Designing a minibinder against a pirin family protein

A lone tryptophan stood out in the chosen site on this pirin family protein, its broad ring carried on a strand in a region rich in histidines and phenylalanines. The binder modelled against it was a miniprotein of 66 residues. Every structure described here was predicted and every outcome reflects a computed score for the interface, with no confirmation by experiment.

Target sequence: MIRIQRADERYPGGDPAAGIDTRHAFSFGPHYDPDNLRFGSLIACNEERLAPGAGFDEHPHSHTEIVTWVVEGELTHRDSTGRATLVRAGDLQHLSAAAGVRHVERNDADAPLTFVQMWLAPLSFGGEPAYEVVRGDGGDLAYELPGATLRVHRLKSGERAPLPDADFVYAHVTRGTVRLGTEELTPGDAARTTDEKGLDLLATGDAEVLVWEMRRAF

Starting binder sequence: SEEELIEKAEKAAKEFLKEHDYELIEILLADMGDGDFDLVAIVKDDDEIKFLKWTVKKDGTIIPPR

Modelled complex:
């Protein structure tokens, strides 16, 4: 099964007057579709555009794996574990909320910030909150969670990236253009695959794609 | 307070699950950064896994799964 969600099919969110432009791939807040609550263990994929000085004040999470990929600019992150960190374009952060954390996410820089924040239901519930930043070097990245792996592909025009042969694959385009079979995907588009094999993405220009590989759980 | 609102929402969710004979696996809390938040319950209905979602408004309104 292959399903495409186009960038303009996402739900608008945020607070544009406060400099926050959000695009939700799944049901979120006032946007409710009972057939679009999740894909695999992925329960949110929010593309955030924050003007300088904009941000999200301290807010709680529990029992959620929160993975953030910074596309452009700098994200200031502060959490209840006492950690304050700058996360820059090409960096990835992971916050495991466990029994509960609170955090602040802001653009304290003088340039626009774009990031993609993904929430996954964890395979196990409990333990302590944890936080990690993976600093990028301009190449591809892989980040492993129990039951799920994120790969960030940075592709030159004409390069191919294989999609995993997995129970669930979620591919989100952040930059450029790729082709999946006969379907062209542009920034903000996503592909959802269930029980597919032998698929790949072809970059038809320089591109960046976030690819989740997820197994069936619970 | 926010803590009281969270407790109220969790209680409403557990009562909903009991009324529907859903077996709770876990409750996830996700704030939207504006004082409203989503509460997600992962449940088992017979042999089927379901995700259920409440919208919880800062004014105390709790919107159940639809």
């Amino acid at each position: 099964m292959i399903r495409i969600q186009r960038a303009d099919e996402r739900y608008p969110g945020g607070d544009p007057a406060a400099g926050i432009d959000t695009r939700h791939a799944f049901s979120f807040g006032p946007h409710y579709d009972p057939d679009n609550l999740r894909f695999g263990s992925l329960i949110a994929c929010n593309e955030e555009r924050l003007a300088p000085g904009a941000g999200f004040d301290e807010h709680p999470h529990s029992h959620t794996e929160i993975v953030t990929w910074v596309v452009e600019g700098e994200l200031t992150h502060r959490d209840s574990t006492g950690r304050a960190t700058l996360v820059r374009a090409g960096d990835l952060q992971h916050l495991s909320a466990a029994a509960g954390v609170r955090h602040v996410e802001r653009n304290d820089a003088d340039a626009p910030l774009t990031f993609v924040q993904m929430w996954l239901a964890p395979l196990s519930f409990g333990g302590e909150p944890a936080y990690e930043v993976v600093r990028g070097d301009g190449g591809d990245l892989a980040y492993e969670l129990p039951g799920a792996t994120l790969r960030v592909h940075r592709l030159k025009s004409g390069e191919r990236a294989p999609l995993p042969d997995a129970d669930f694959v979620y591919a989100h385009v952040t930059r450029g253009t790729v082709r999946l079979g006969t379907e062209e995907l542009t920034p903000g588009d996503a592909a959802r695959t269930t029980d597919e094999k032998g698929l790949d993405l072809l970059a038809t220009g320089d591109a960046e794609v976030l690819v989740w590989e997820m197994r069936r759980a619970f | 307070s926010e803590e009281e609102l969270i407790e109220k929402a969790e209680k409403a969710a557990k009562e909903f699950l009991k009324e529907h004979d859903y077996e709770l696996i876990e409750i996830l809390l996700a704030d939207m950064g504006d004082g409203d938040f989503d509460l997600v319950a992962i449940v088992k209905d017979d042999d089927e896994i379901k995700f259920l979602k409440w919208t919880v408004k800062k004014d105390g309104t709790i919107i159940p799964p639809r």

In the starting model, the binder's first strand ran along target residues 59 to 63, with backbone hydrogen bonds from binder Leu29 to target Ser62 and from binder Asp31 to target Pro60. Binder Ala30 lay against the target's tryptophan, Trp119, while binder Ile25, Ile42 and Ile49 gathered around target Phe218. Each trial was made from the best design at that point, called the parent, and compared with it.

Trial 1. Asp38Glu/Ile42Arg/Phe51Met greatly reduced predicted binding. In the parent, binder Asp38 hydrogen-bonded to the backbone of target Gly29, Ile42 lay against target Phe125 and Phe218, and Phe51 covered target Arg38, Ile43 and Ala121. The variant could not be placed reliably, so its contacts were unknown. A charge beside the two phenylalanines was a plausible liability, but the three replacements could not be judged separately.

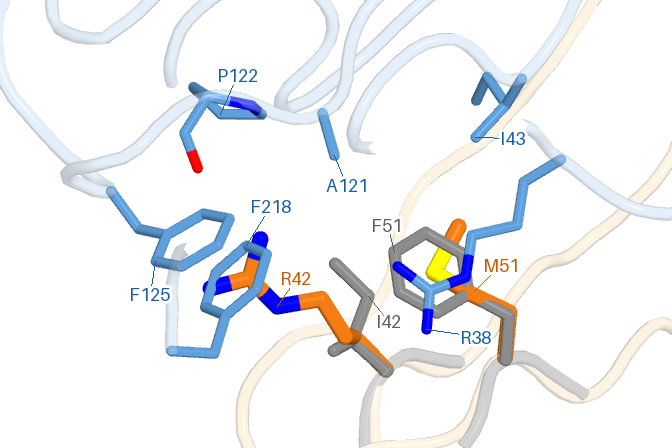
Phe51Met and Ile42Arg laid onto the parent's pose near target Arg38, Ile43, Phe125 and Phe218, with old side chains gray, new ones orange and target residues blue. The close-ups each come from a single predicted structure, whose polar contacts are dashed; the text goes by what most predictions agree on, which may be fewer bonds.

Trial 2. Ile49Phe/Phe51Tyr/Lys53Glu was far inferior by the score. All three positions lay on the binder's third strand, where Ile49 had touched target Phe218 and Lys53 had reached past target Leu37 to hydrogen-bond with the backbone of Ser27. No dependable complex emerged. Glutamate cannot donate a hydrogen bond as lysine does, although the extra bulk at 49 or the hydroxyl at 51 could also have been responsible.

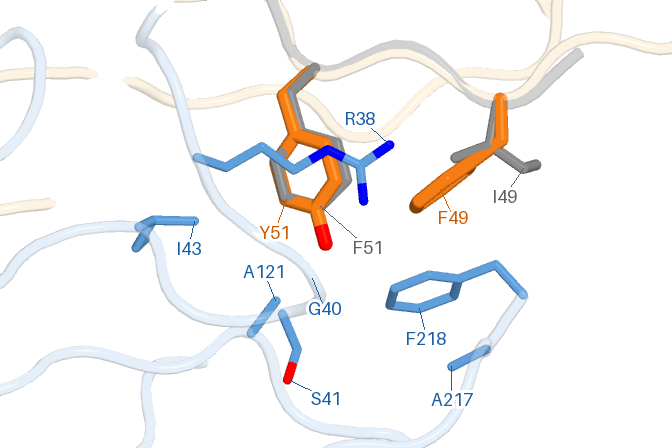
Ile49Phe and Phe51Tyr laid onto the parent's pose near target Arg38, Ile43, Ala121 and Phe218.

Trial 3. Ile27Leu left predicted binding essentially unchanged, and the parent was kept. Either side chain at this position on the binder's first strand only grazed target Ser62 and His63. Elsewhere, binder Ile42 lost its contact with target Phe125 at no evident cost.

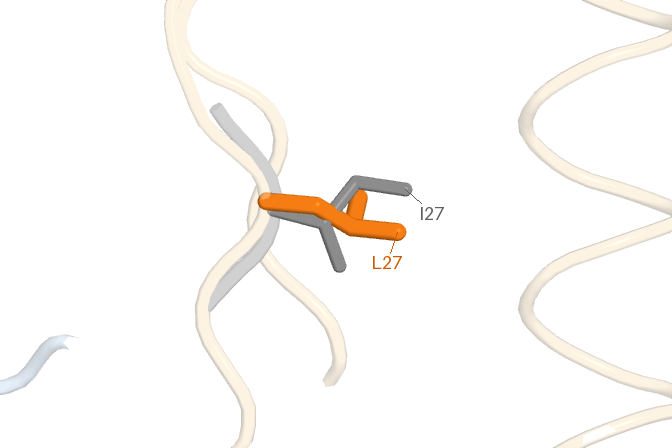
Ile27Leu, with no target residue near enough to be drawn.

Trial 4. With Leu29Gln/Ala30Pro/Phe51His, predicted binding was sharply reduced. Binder Leu29 and Ala30 had formed the stretch that met target Pro60, Ser62 and Trp119, and the variant had no trustworthy placement to compare. Proline lacks a backbone amide hydrogen and often distorts strands, so it may have disturbed that stretch. The other two replacements also put polar groups where nonpolar ones had touched the target.

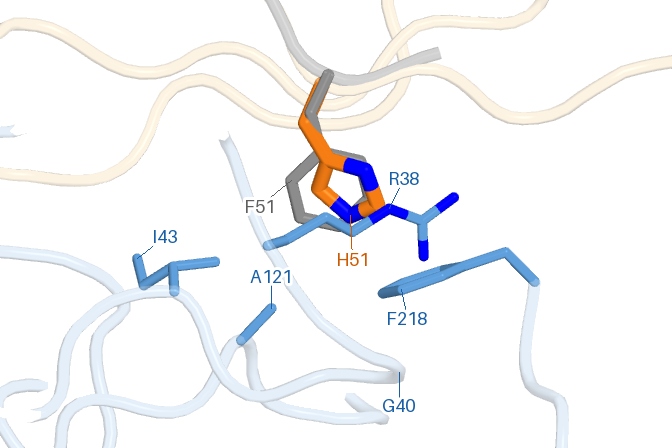
Phe51His laid onto the parent's pose among target Arg38, Ile43, Ala121 and Phe218.

Trial 5. Ile27Asn alone made the design far inferior by the score. The binder no longer took up a reliable position, which the marginal target contacts of Ile27 did not explain. Since leucine had been tolerated, this position probably needed a hydrophobic side chain to support the binder's own fold. A residue can matter to an interface by holding its neighbours in place.

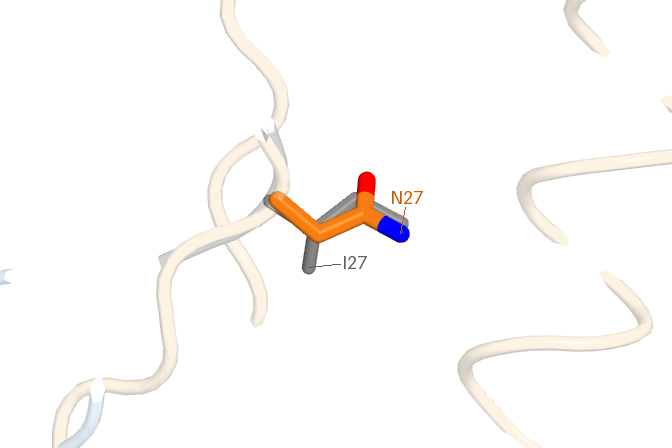
Ile27Asn laid onto the parent's pose, with no target residue within drawing distance.

Trial 6. Leu29Asn/Phe51Ile/Arg66Lys brought a large reduction in predicted binding. The parent had set Leu29 against target Pro60, Phe51 against the patch around target Ile43, and Arg66 against target Tyr32. The new arrangement was too uncertain to read. Each replacement offered less surface for packing, but none could be singled out.

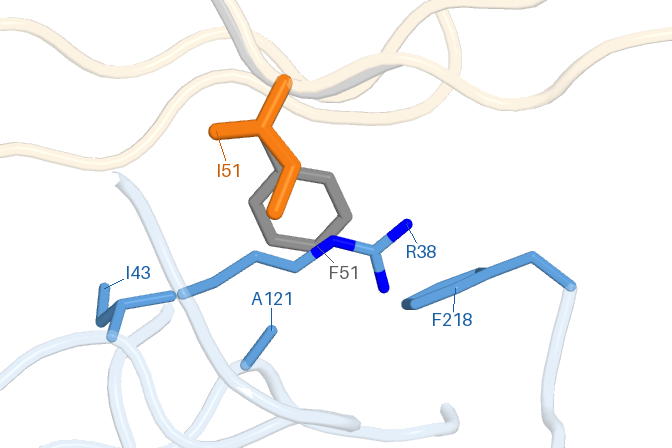
Phe51Ile laid onto the parent's pose beside target Arg38, Ile43, Ala121 and Phe218.

Trial 7. Glu2Ile/Leu28His/Ile42Trp was also far inferior by the score. Glu2, in the binder's helix, had formed a salt bridge with target Arg102, and binder Leu28 had fitted against target His63 and Ala121. Isoleucine could not keep the salt bridge, histidine added polarity, and tryptophan may have crowded the target's phenylalanines. Without a credible model of the complex, all three remained possible causes.

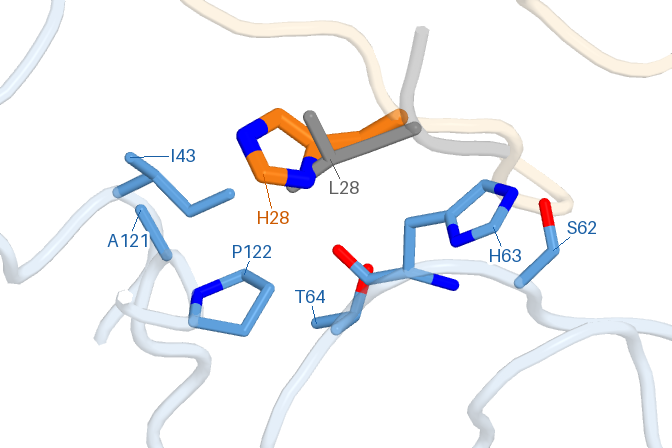
Leu28His with target Ile43, His63, Thr64, Ala121 and Pro122.

Trial 8. Ile42Lys by itself greatly reduced predicted binding. The isoleucine, on the binder's second strand, had rested on target Phe125 and Phe218, and with lysine no convincing complex was found. The likely cause was the cost of taking a charged group out of water and into a hydrophobic cluster. That reading also fitted the arginine of trial 1, while the tryptophan of trial 7 left open a limit on size.

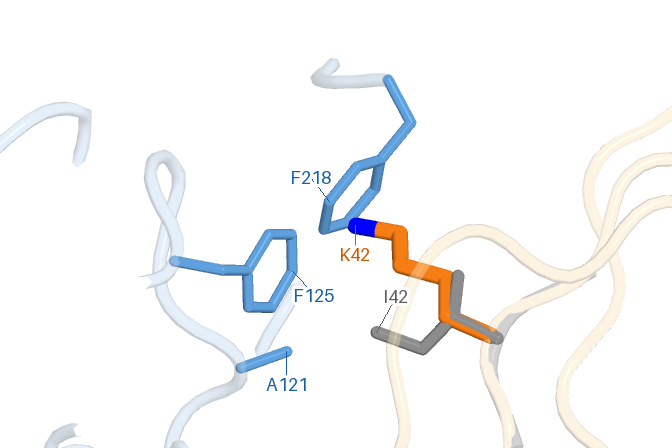
Ile42Lys laid onto the parent's pose near target Ala121, Phe125 and Phe218.

Trial 9. Glu26Ile improved predicted binding and was carried forward. On the binder's first strand, isoleucine touched the same target residues as glutamate had, His63 and Phe125, while binder Ile42 lost contact with Phe125. The gain therefore seemed to come from better matched chemistry: a branched hydrocarbon can lie against these rings without the penalty of partly burying a carboxylate.

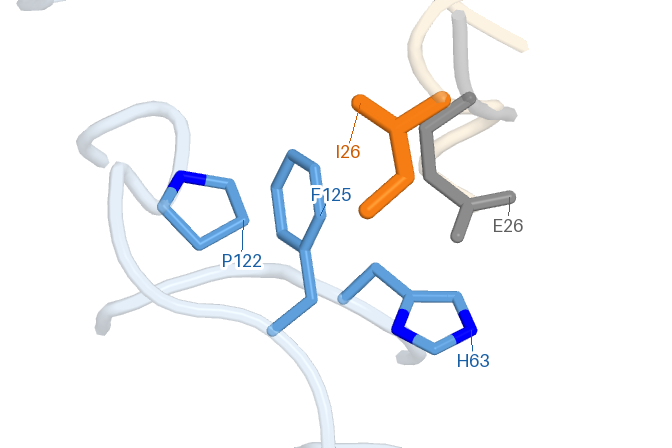
Glu26Ile beside target His63, Pro122 and Phe125.

Trial 10. Ala30Asn proved far superior by the score and gave the next parent. Alanine had touched only target Trp119. Asparagine kept that contact and also reached target His61 and Thr64, packing against them and forming hydrogen bonds. Its amide apparently satisfied polar groups that a methyl could not. Elsewhere, binder Phe37 took over from Leu29 against target Pro60, and binder Asp38 lost its hydrogen bond to target Gly29.

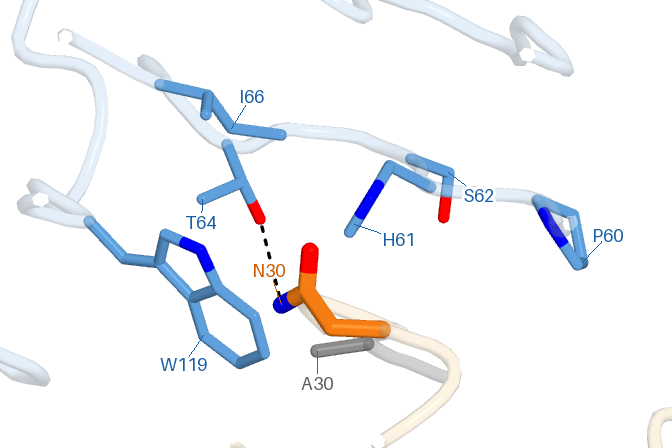
Ala30Asn among target His61, Ser62, Thr64 and Trp119.

Trial 11. Arg66Trp reduced predicted binding. The binder's terminal arginine had lain against target Tyr32 and made a backbone hydrogen bond to it, whereas tryptophan hardly met that residue. Two aromatic rings can stack well, but only if the backbone positions them suitably, and this loop apparently did not.

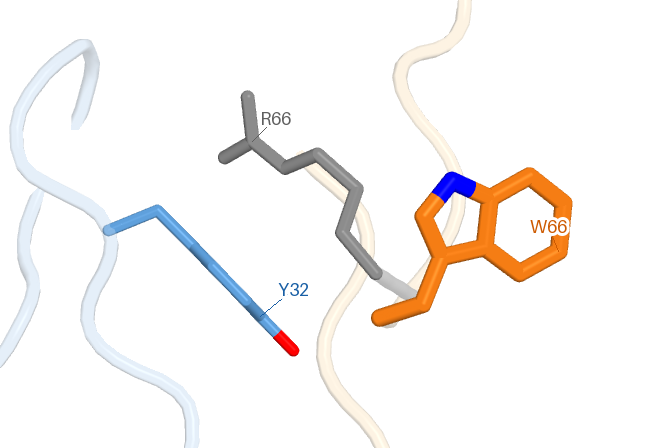
Arg66Trp next to target Tyr32.

Trial 12. Ile49Met was inferior to the parent by the score. Methionine still touched target Phe218, but binder Ile25 lost its contact with that ring. Hydrogen bonds gained from binder Leu29 to target Ser62 and from binder Asp38 to target Gly29 did not make up the difference. The longer, more flexible side chain may have unsettled the cluster around Phe218.

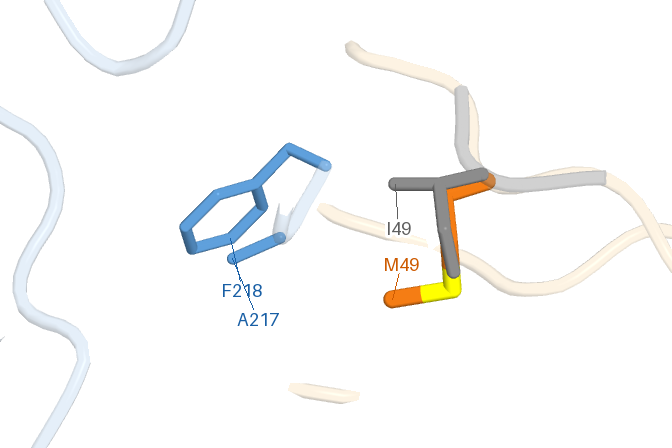
Ile49Met beside target Ala217 and Phe218.

Trial 13. Asp31Ser/Ile49Val/Ile63Arg improved predicted binding, and all three replacements passed into the parent. In a binder loop, Asp31 had leaned on target His59 and Pro60 and paired with the Pro60 backbone. Ser31 instead made a backbone hydrogen bond to His59 and a side-chain bond to the Pro60 backbone. Val49 kept the contact with target Phe218, and binder position 63 had no steady target contact before or after. Binder Leu29 returned to target Pro60 in place of Phe37 and regained a bond to target Ser62, while binder Met32 traded target Gly29 for His24. The rearranged loop was a plausible source of the gain, but no variant isolated it.

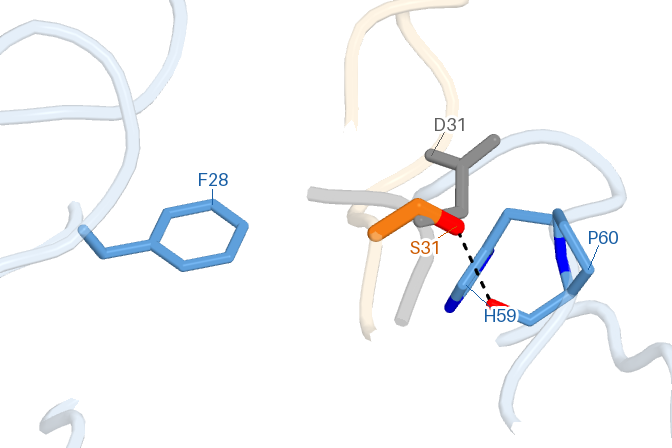
Asp31Ser with target Phe28, His59 and Pro60.

Trial 14. Predicted binding was reduced by Asn30Ile. Isoleucine found hydrophobic partners in target Phe28, Ile43 and Trp119, but gave up the hydrogen bonds to target His61 and Thr64. Its binder neighbours shifted too, Leu29 losing a bond to target Ser62 and Ser31 its bond to target Pro60. Together with trial 10, this suggested that matching the polar groups here was worth more than adding nonpolar surface.

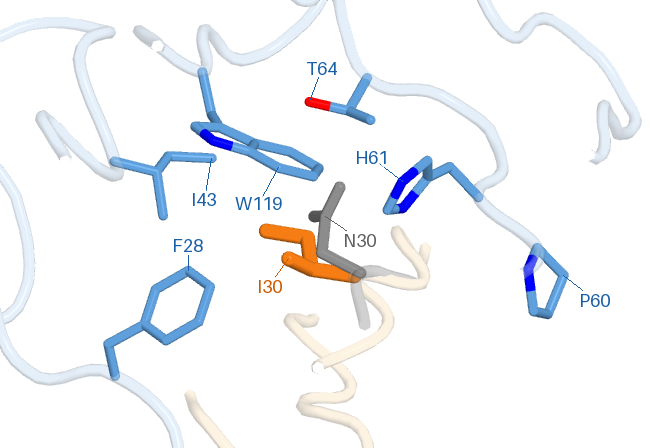
Asn30Ile among target Phe28, Ile43, His61, Thr64 and Trp119.

Trial 15. Leu29Met/Lys53Leu/Arg66Gly gave a design inferior by the score. Binder Met29 kept the backbone pairing with target Ser62 and added contact with His61, but lost the further bond to Ser62. Leu53 touched target Ser27, Tyr32 and Leu37 without lysine's hydrogen bond to the Ser27 backbone. Gly66 retained the backbone bond to Tyr32 but had no side chain to lay against the ring. Any of these losses could have contributed, as could the departure of binder Met32 from target His24.

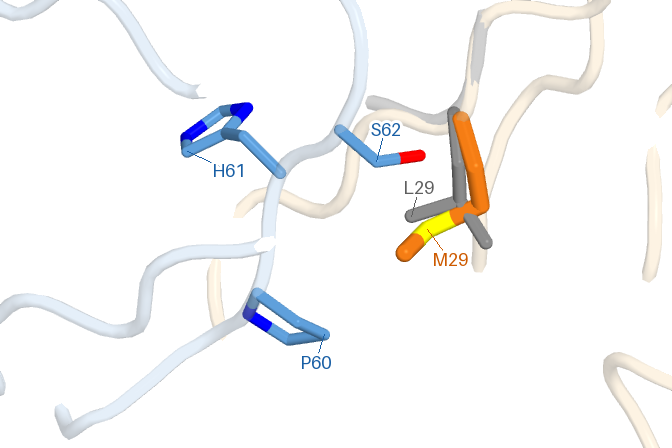
Leu29Met alongside target Pro60, His61 and Ser62.

Trial 16. After Ile25Leu, predicted binding was about the same, and the replacement was not kept. Leucine, on the binder's first strand, met target Phe125 and Phe218 just as isoleucine had. The two rings appeared to accept either branching pattern from a hydrophobic residue of this size.

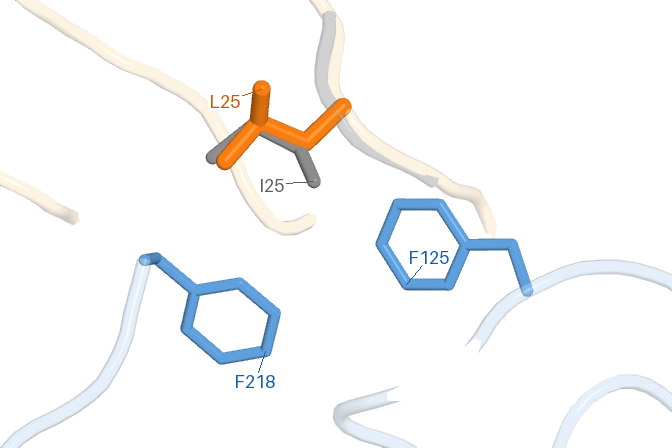
Ile25Leu beside target Phe125 and Phe218.

The best design overall came from trial 13 and carried Glu26Ile/Ala30Asn/Asp31Ser/Ile49Val/Ile63Arg. It was far superior to the start by the score, and its interface was predicted with confidence.

Final binder sequence: SEEELIEKAEKAAKEFLKEHDYELIIILLNSMGDGDFDLVAIVKDDDEVKFLKWTVKKDGTIRPPR

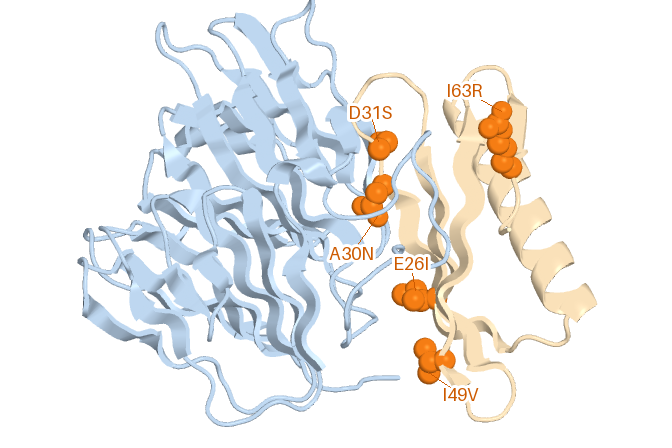
The whole final complex, with the target pale blue, the binder pale orange and the side chains that differ from the start as orange spheres.

Taken together, the predictions favored a binder strand paired with the target backbone at Ser62 through Leu29, followed by polar residues matched to their surroundings. Asparagine at binder position 30, bonded to target His61 and Thr64 beside Trp119, gave the largest gain and outscored both alanine and isoleucine. Serine at 31 continued the hydrogen bonding to target His59 and Pro60, although its benefit was seen only in combination.

Around target Phe125 and Phe218, the predictions favored branched hydrophobic side chains on the binder: isoleucine or leucine at 25, isoleucine at 26 and 42, and isoleucine or valine at 49. Position 27 did best with isoleucine or leucine despite scarcely meeting the target, and Arg66 suited target Tyr32. Binder Glu2, Leu28, Asp38, Phe51 and Lys53 also held contacts in the best design, but like Leu29 they were changed only in groups, so their individual worth remained uncertain. The clearest choices to avoid, by the score, were a charge at 26 or 42, a polar residue at 27, a purely nonpolar one at 30, methionine at 49 and tryptophan at 66.